# Mutating a minibinder against Acinetobacter single-stranded DNA-binding protein

The target was single-stranded DNA-binding protein from Acinetobacter.

Target sequence: MANLNRVTVMGVLGRDPETKQFPNGGSITTFSVATSEHWKDKTTGERKQATEWHRITTNNRLAEIASKYLKKGGKVYIEGSLRTRKWKDQSGSDREVTEIKADELQLL

Starting binder sequence: GEEEEAERRLRLLRQEAARLIRAVNRAEGNEAAIRENLRAIEQMDEEEVFDEAMYNFMRYLMVRDAQRAAQQ

Structure prediction before any mutation:
Amino acid sequence: MANLNRVTVMGVLGRDPETKQFPNGGSITTFSVATSEHWKDKTTGERKQATEWHRITTNNRLAEIASKYLKKGGKVYIEGSLRTRKWKDQSGSDREVTEIKADELQLL
Amino acid sequence: GEEEEAERRLRLLRQEAARLIRAVNRAEGNEAAIRENLRAIEQMDEEEVFDEAMYNFMRYLMVRDAQRAAQQ
């Protein structure tokens, strides 16, 4: 059965990326990218906006590039795949986080 | 040799992953989750441990940011 898990986003960083080096020589750089939609409410005439924050994780070579060149306010193009991780919090409630694991990054 | 070096890298990586697991779960007050997660990484190979460490680093930053926002 064929599968596809692919995401592209292009937007602006809200803060500087954060990086961690690991003892095996690997590294991770993570950051958030904002995308926004704007429209006019047809009923009220009111201007509306919705902003979505996308959690991006890069590793190794892409992590080095992101760490070196991306900054708060920078614009970036990302391709990758969605990954959701789940856990239970201290109250026993289900929690989850969805991130984009990037495999392509273009500075804009 | 190469096998000995690879075992050392995996051990060090597991130690770092464990540190991240403790940090994020303590920040959330979820001490019970630590034991389960630490047990799980003992069964993982190097690639799996690295992936787990990356995930917990990202989570830790999210928890930190949420706590900072709550203090304002």
């Amino acid at each position: 059965m064929a599968n596809l898990n692919r995401v592209t986003v292009m937007g602006v960083l809200g803060r500087d990326p954060e990086t961690k080096q690991f003892p095996n020589g690997g590294s991770i750089t993570t950051f958030s990218v904002a995308t926004s939609e704007h429209w006019k409410d047809k009923t009220t005439g009111e201007r509306k906006q919705a902003t979505e924050w996308h959690r991006i994780t890069t590793n190794n070579r892409l992590a080095e590039i992101a760490s070196k060149y991306l900054k708060k306010g920078g614009k970036v193009y990302i391709e990758g795949s969605l990954r959701t991780r789940k856990w239970k919090d201290q109250s026993g409630s289900d929690r989850e986080v969805t991130e984009i694991k990037a495999d392509e990054l273009q500075l804009l | 040799g190469e096998e000995e070096e690879a075992e050392r890298r995996l051990r060090l990586l597991r130690q770092e992953a464990a540190r991240l697991i403790r940090a994020v779960n303590r920040a959330e007050g979820n001490e019970a989750a630590i034991r389960e997660n630490l047990r799980a990484i003992e069964q993982m190979d190097e690639e799996e441990v690295f992936d787990e460490a990356m995930y917990n680093f990202m989570r830790y930053l999210m928890v930190r940011d949420a706590q900072r926002a709550a203090q304002q």

All structures and outcomes here came from computed predictions, and no affinity was measured.

## 1. Met54→Asn

Met54, on the binder's third helix, lay against target Ile28 and Asn59. Placed in the starting baseline, Asn seemed highly unfavorable to predicted binding. No reliable complex emerged, perhaps because this particular sequence depended on methionine's long nonpolar side chain.

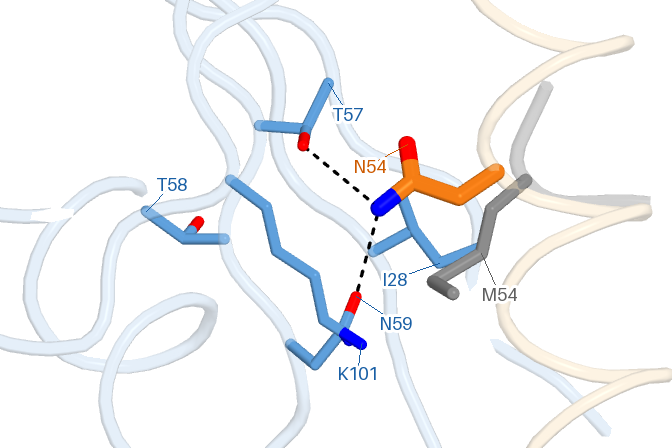
Met54→Asn near target Ile28 and Asn59, with the old side chain gray, the new one orange and target residues blue. Here and below, any dashes link polar atoms that lie close in one sampled model; the text follows the consensus of the predictions, so the two can differ.

## 2. Asn25→Tyr + Tyr55→Gly

Binder Asn25, on the first helix, had no lasting target contact, while Tyr55, on the third, rested on target Arg85. The pair seemed to enhance predicted affinity and entered the baseline.

Tyr25 grazed target Trp87 and Lys88, and Gly55 only brushed Arg85. Binder Asp51 gained a backbone hydrogen bond to Arg85 and binder Met62 reached Trp87, although hydrogen bonding to Lys88 and binder Glu52's salt bridge to Arg85 disappeared. Removing the ring at 55 may have let the helix settle closer, but neither mutation was tested alone.

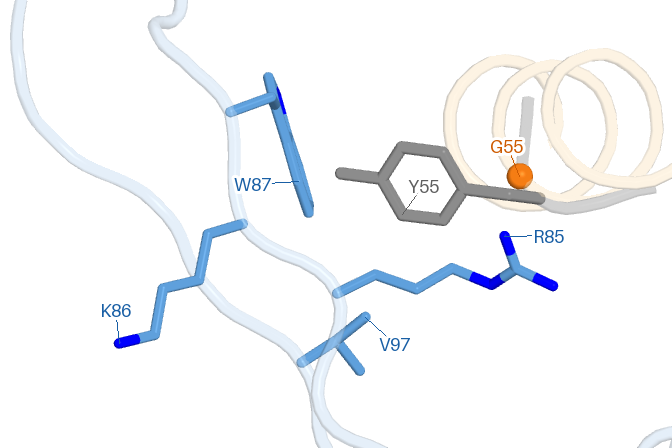
Tyr55→Gly near target Arg85, Trp87 and Val97.

## 3. Glu16→Val

Glu16, on the binder's first helix, touched target Lys20, Phe22 and Pro23 and formed a salt bridge with Lys20. When Val was modeled, the complex was severely destabilized. No dependable pose remained, probably because short, uncharged valine could replace neither glutamate's reach nor its charge.

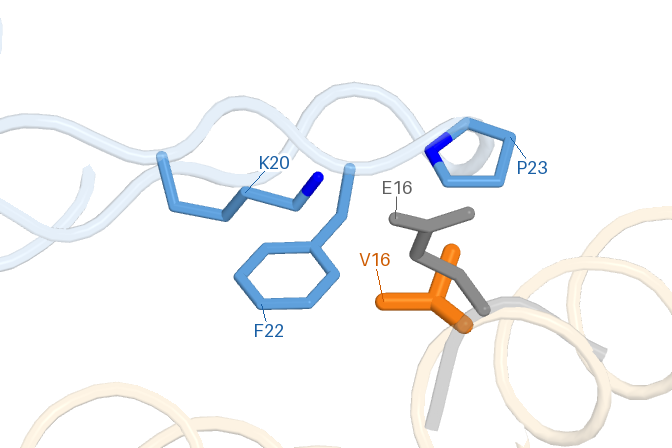
Glu16→Val overlaid on the baseline pose, near target Lys20, Phe22 and Pro23.

## 4. Leu13→Ser + Arg64→Glu

Binder Leu13 lay against target Phe22 and Asn24, while Arg64 paired with target Glu18 but sat near the similarly charged Arg15. These mutations left a much weaker predicted binder.

Ser13 hydrogen-bonded to Asn24, Glu64 made no lasting contact, and binder Leu20 also came off Phe22. The new hydrogen bond apparently could not repay the lost nonpolar cover and salt bridge.

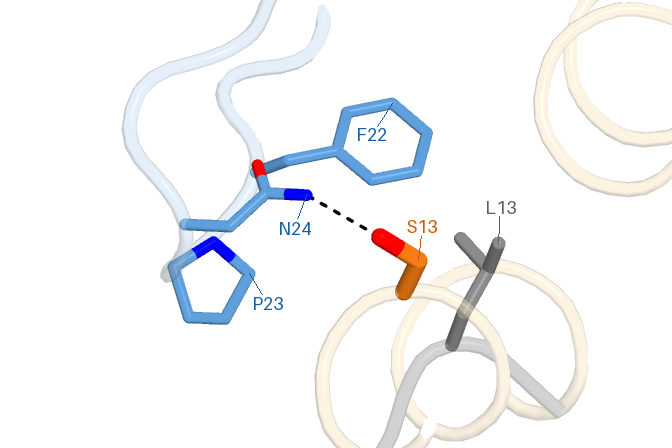
Leu13→Ser near target Phe22, Pro23 and Asn24.

## 5. Arg35→Pro + Met58→Ile

Arg35, on the binder's second helix, had no stable target contact, while Met58, on the third, touched target Arg55, Thr57 and Glu99. The pair seemed favorable to predicted binding and was carried forward.

Pro35 also stayed clear of the target, and Ile58 lay against target Ile28. A compact, branched side chain may have suited that nonpolar neighbor, though an indirect effect of proline could not be excluded.

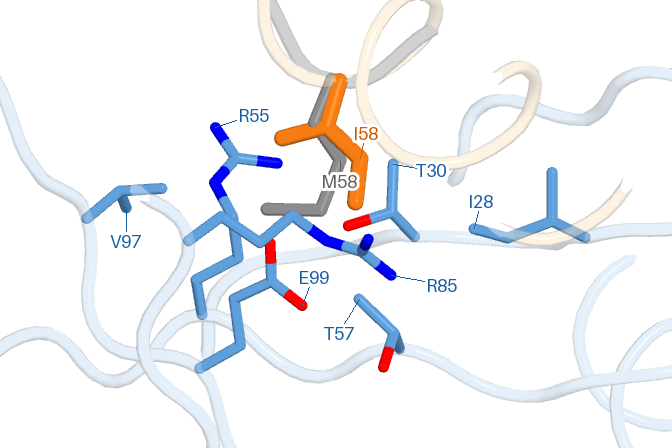
Met58→Ile near target Ile28, Arg55, Thr57 and Glu99.

## 6. Met54→Asp

Binder Met54 now rested only on target Ile28. Asp seemed to diminish predicted affinity, so the baseline stood.

Asp54 still touched Ile28 and formed a salt bridge with target Arg85, but it approached target Glu99, and binder Ile58 lost Ile28. Repulsion and the cost of partly burying a charge may have outweighed the salt bridge.

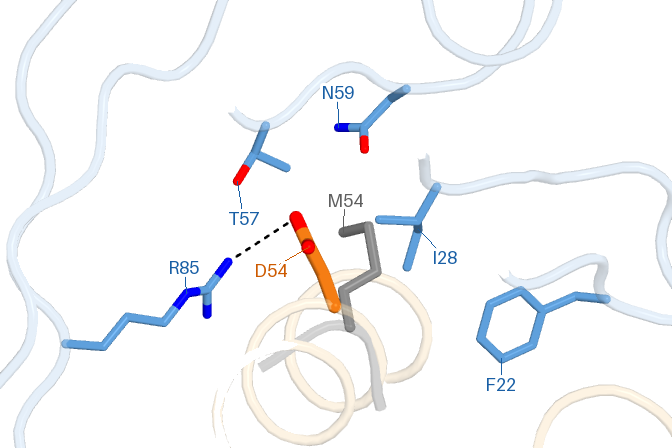
Met54→Asp near target Ile28, Asn59 and Arg85.

## 7. Asn30→Asp + Gly55→Phe

Asn30, in a binder loop, touched target Gln90, and Gly55 skimmed target Arg85. When the pair was modeled, the complex was strongly destabilized. No trustworthy pose was found. Asp30 may have been repelled by nearby target Asp89, or Phe55 may have refilled useful space.

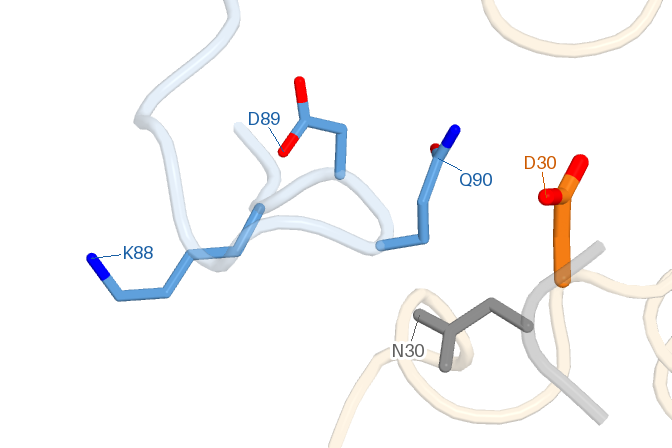
Asn30→Asp overlaid on the baseline pose, near target Lys88, Asp89 and Gln90.

## 8. Leu13→Gln + Met54→Phe

Binder Leu13 covered target Phe22 and Asn24, and Met54 met target Ile28. The mutations left a far weaker predicted binder, with no convincing placement on the target. Polar glutamine may have covered Phe22 poorly, or a rigid ring may not have fitted at 54.

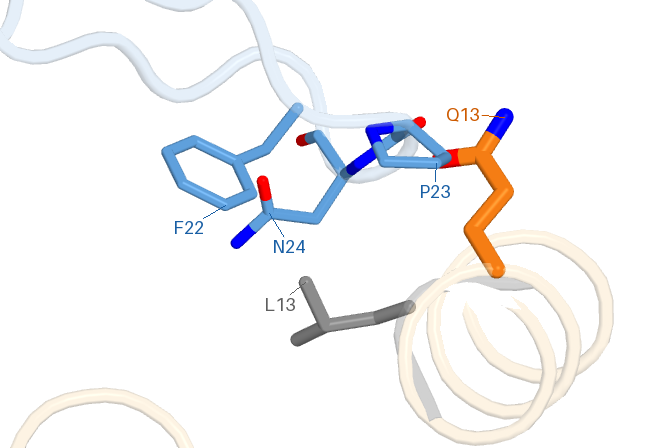
Leu13→Gln overlaid on the baseline pose, near target Phe22, Pro23 and Asn24.

## 9. Arg9→Ile + Leu61→Lys

Toward opposite ends of the binder, Arg9 touched target Asn24 and Leu61 touched target Glu18. The pair seemed very unfavorable to predicted binding. Lysine could in principle have paired with Glu18, but without a reliable pose the cause of the loss stayed unclear.

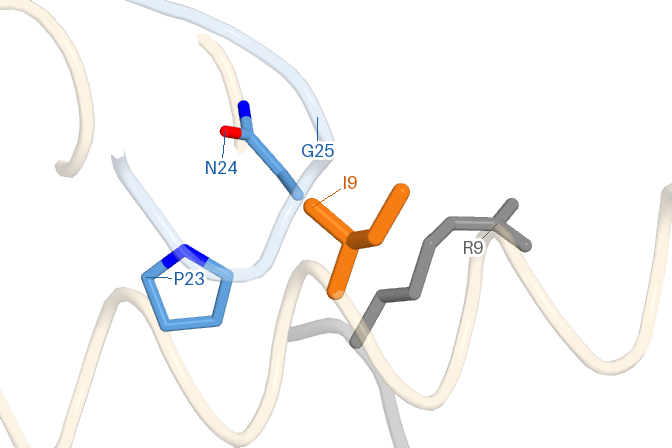
Arg9→Ile overlaid on the baseline pose, near target Pro23, Asn24 and Gly25.

## 10. Arg19→Phe + Leu20→Glu + Leu61→Trp

Binder Arg19 sat near the positive charge of target Lys20, binder Leu20 lay on target Lys20 and Phe22, and Leu61 met target Glu18. Together the mutations seemed to diminish predicted affinity sharply. The model gave no dependable complex. A charge beside Phe22 was a plausible cause, though either new ring could also have interfered.

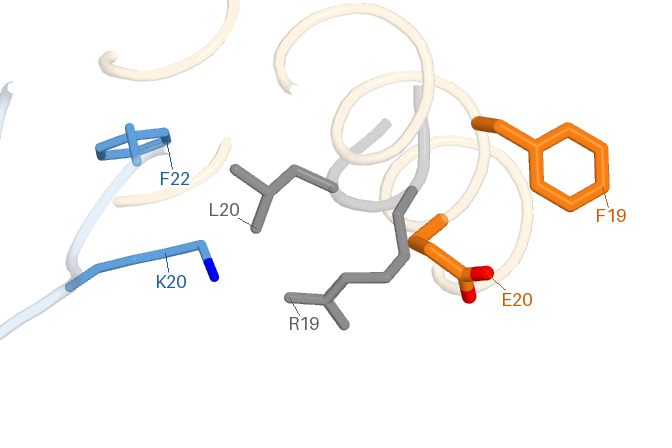
Leu20→Glu and Arg19→Phe overlaid on the baseline pose, near target Lys20 and Phe22.

## 11. Met54→Asn

Binder Met54 still lay on target Ile28, in a baseline carrying Tyr25, Pro35, Gly55 and Ile58. When Asn was modeled here, the complex was stabilized, and the mutation was kept.

Asn54 retained Ile28 and hydrogen-bonded to target Asn59, while binder Phe50 regained target Ser27 and Asn59. The neutral amide offered polar bonding without aspartate's charge. This same mutation had been very damaging in the first mutant, so the intervening changes, perhaps neighboring Gly55 and Ile58, evidently altered what position 54 needed.

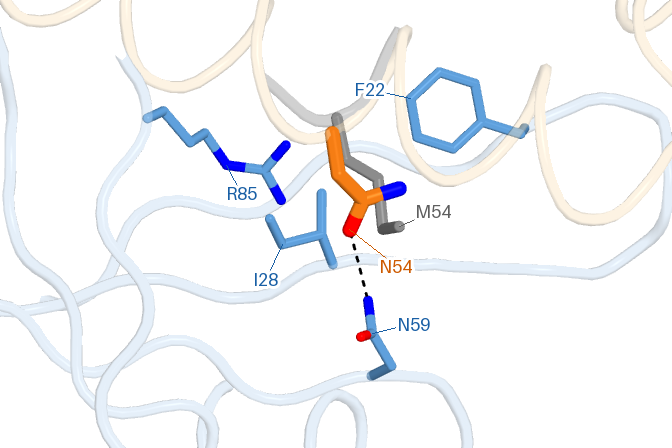
Met54→Asn near target Phe22, Ile28, Asn59 and Arg85.

## 12. Leu12→Ile + Gly55→Trp

Binder Leu12 touched target Pro23, and Gly55 made only glancing contact with target Arg85. The pair left a weaker predicted binder and was dropped.

Ile12 kept Pro23, and Trp55 spread over target Arg85, Trp87 and Val97, but binder Asp51 lost its backbone hydrogen bond to Arg85. Despite its extra packing, the ring may have propped the helix away, although Ile12 could have contributed.

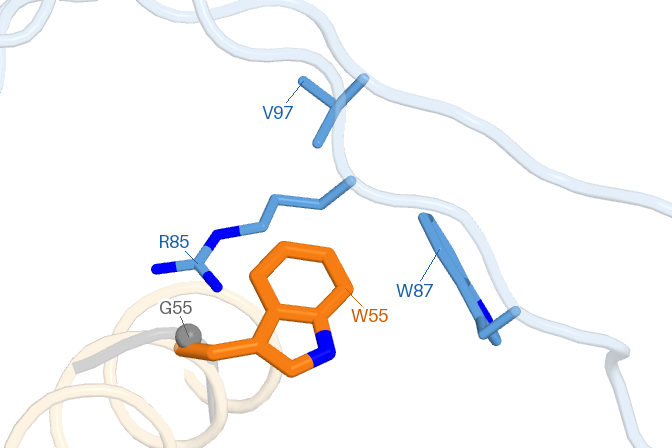
Gly55→Trp near target Arg85, Trp87 and Val97.

## 13. Arg19→Lys + Phe57→Tyr + Val63→Ala

Binder Arg19 lay near the similarly charged target Lys20, Phe57 covered target Glu18, Thr19, Lys20 and Ile28, and Val63 had no lasting contact. The combination seemed favorable to predicted binding and became the baseline.

Tyr57 kept the ring's contacts and added a hydrogen bond to the backbone of Thr19. Neither Lys19 nor Ala63 engaged the target. The new bond, reduced repulsion or both may have helped.

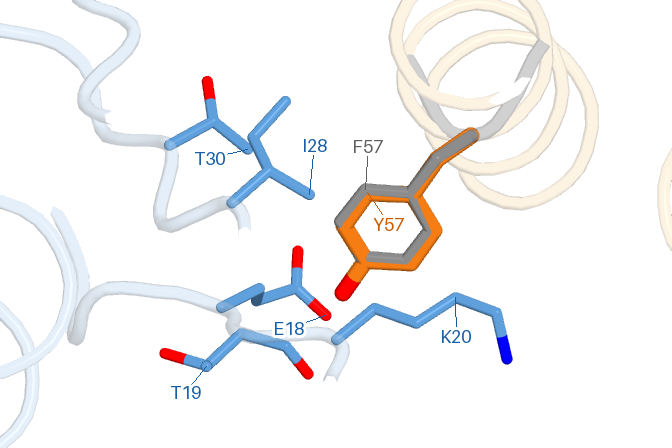
Phe57→Tyr near target Glu18, Thr19, Lys20 and Ile28.

## 14. Tyr57→Phe

Binder Tyr57 lay across target Glu18, Thr19, Lys20 and Ile28, hydrogen-bonded to the Thr19 backbone. Restoring Phe seemed to diminish predicted affinity, so Tyr stayed.

Phe57 kept the packing and added target Thr30, but the hydrogen bond vanished and binder Leu20 slipped off target Lys20 and Phe22. This reversal isolated the hydroxyl, which probably anchored the ring to the target strand.

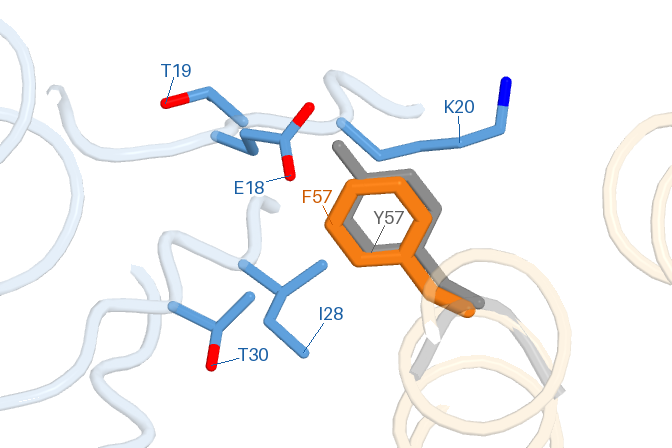
Tyr57→Phe near target Thr19, Lys20, Ile28 and Thr30.

## 15. Ala53→Gly + Tyr57→Phe + Gln71→Ala

Binder Ala53 touched target Phe22, Tyr57 bonded to the backbone of target Thr19, and Gln71 had no stable contact. When these mutations were modeled, the complex was greatly destabilized. No credible pose survived. Phe57 alone had cost less, suggesting further harm from another mutation, more likely Gly53 at the interface.

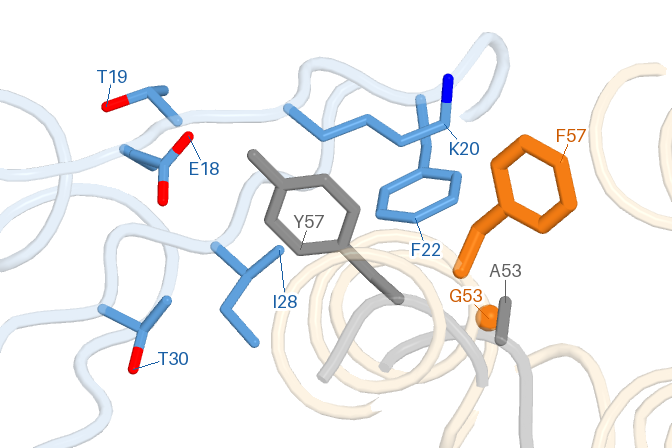
Tyr57→Phe and Ala53→Gly overlaid on the baseline pose, near target Thr19, Phe22 and Ile28.

## 16. Leu13→Lys + Asn30→Gln + Phe50→Leu

Binder Leu13 met target Phe22 and Asn24, Asn30 met target Gln90, and Phe50 spanned target Phe22, Gly26, Ser27 and Asn59. The mutations left a much weaker predicted binder.

Lys13 only grazed target Phe22, Gly25 and Asn60, Gln30 brushed target Lys88 and Asp89, and Leu50 kept just Phe22 and Asn59. Thinner nonpolar cover around Phe22 probably loosened the interface.

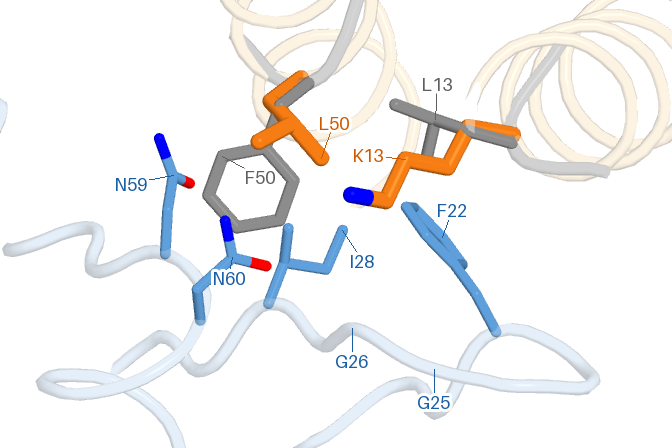
Phe50→Leu and Leu13→Lys, with the old binder overlaid on the new pose, near target Phe22, Gly26 and Asn59.

## 17. Ala53→Gly

Binder Ala53 pressed its methyl group against target Phe22. On its own, Gly seemed highly unfavorable to predicted binding, and no reliable complex formed. Removing the methyl probably left a gap beside Phe22, and may also have weakened the helix.

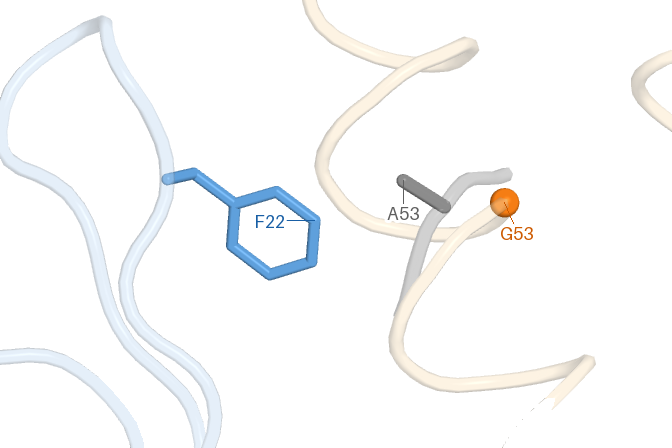
Ala53→Gly overlaid on the baseline pose, beside target Phe22.

## What the predictions favored

The best design was mutant 13, predicted to bind far better than the start, with a confidently modeled interface. It carried Arg19→Lys + Asn25→Tyr + Arg35→Pro + Met54→Asn + Tyr55→Gly + Phe57→Tyr + Met58→Ile + Val63→Ala.

Final binder sequence: GEEEEAERRLRLLRQEAAKLIRAVYRAEGNEAAIPENLRAIEQMDEEEVFDEANGNYIRYLMARDAQRAAQQ

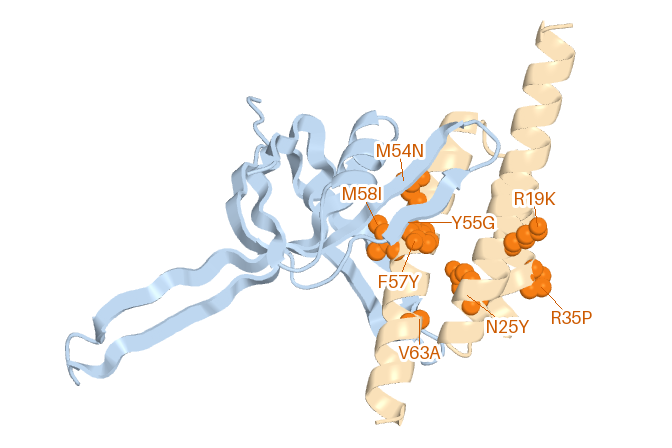
The final complex, with the target pale blue, the binder pale orange and side chains that differ from the start as orange spheres.

The predictions favored nonpolar cover around target Phe22 from binder Leu13, Leu20, Phe50 and Ala53, with Glu16 pairing with target Lys20. Around target Ile28, they favored side chains that both packed and hydrogen-bonded: Tyr57 to the backbone of target Thr19 and, in the later sequence context, Asn54 to target Asn59. Ile58 added nonpolar packing there. Gly55 accompanied binder Asp51's backbone bond to target Arg85, while binder Arg64 and Asp65 paired with target Glu18 and Arg15.

Single mutations argued against Val16, Gly53, Asp54 and Phe57. Combined mutations argued, less certainly, against polar residues at binder positions 13 and 20, a smaller side chain at 50 and large rings at 55.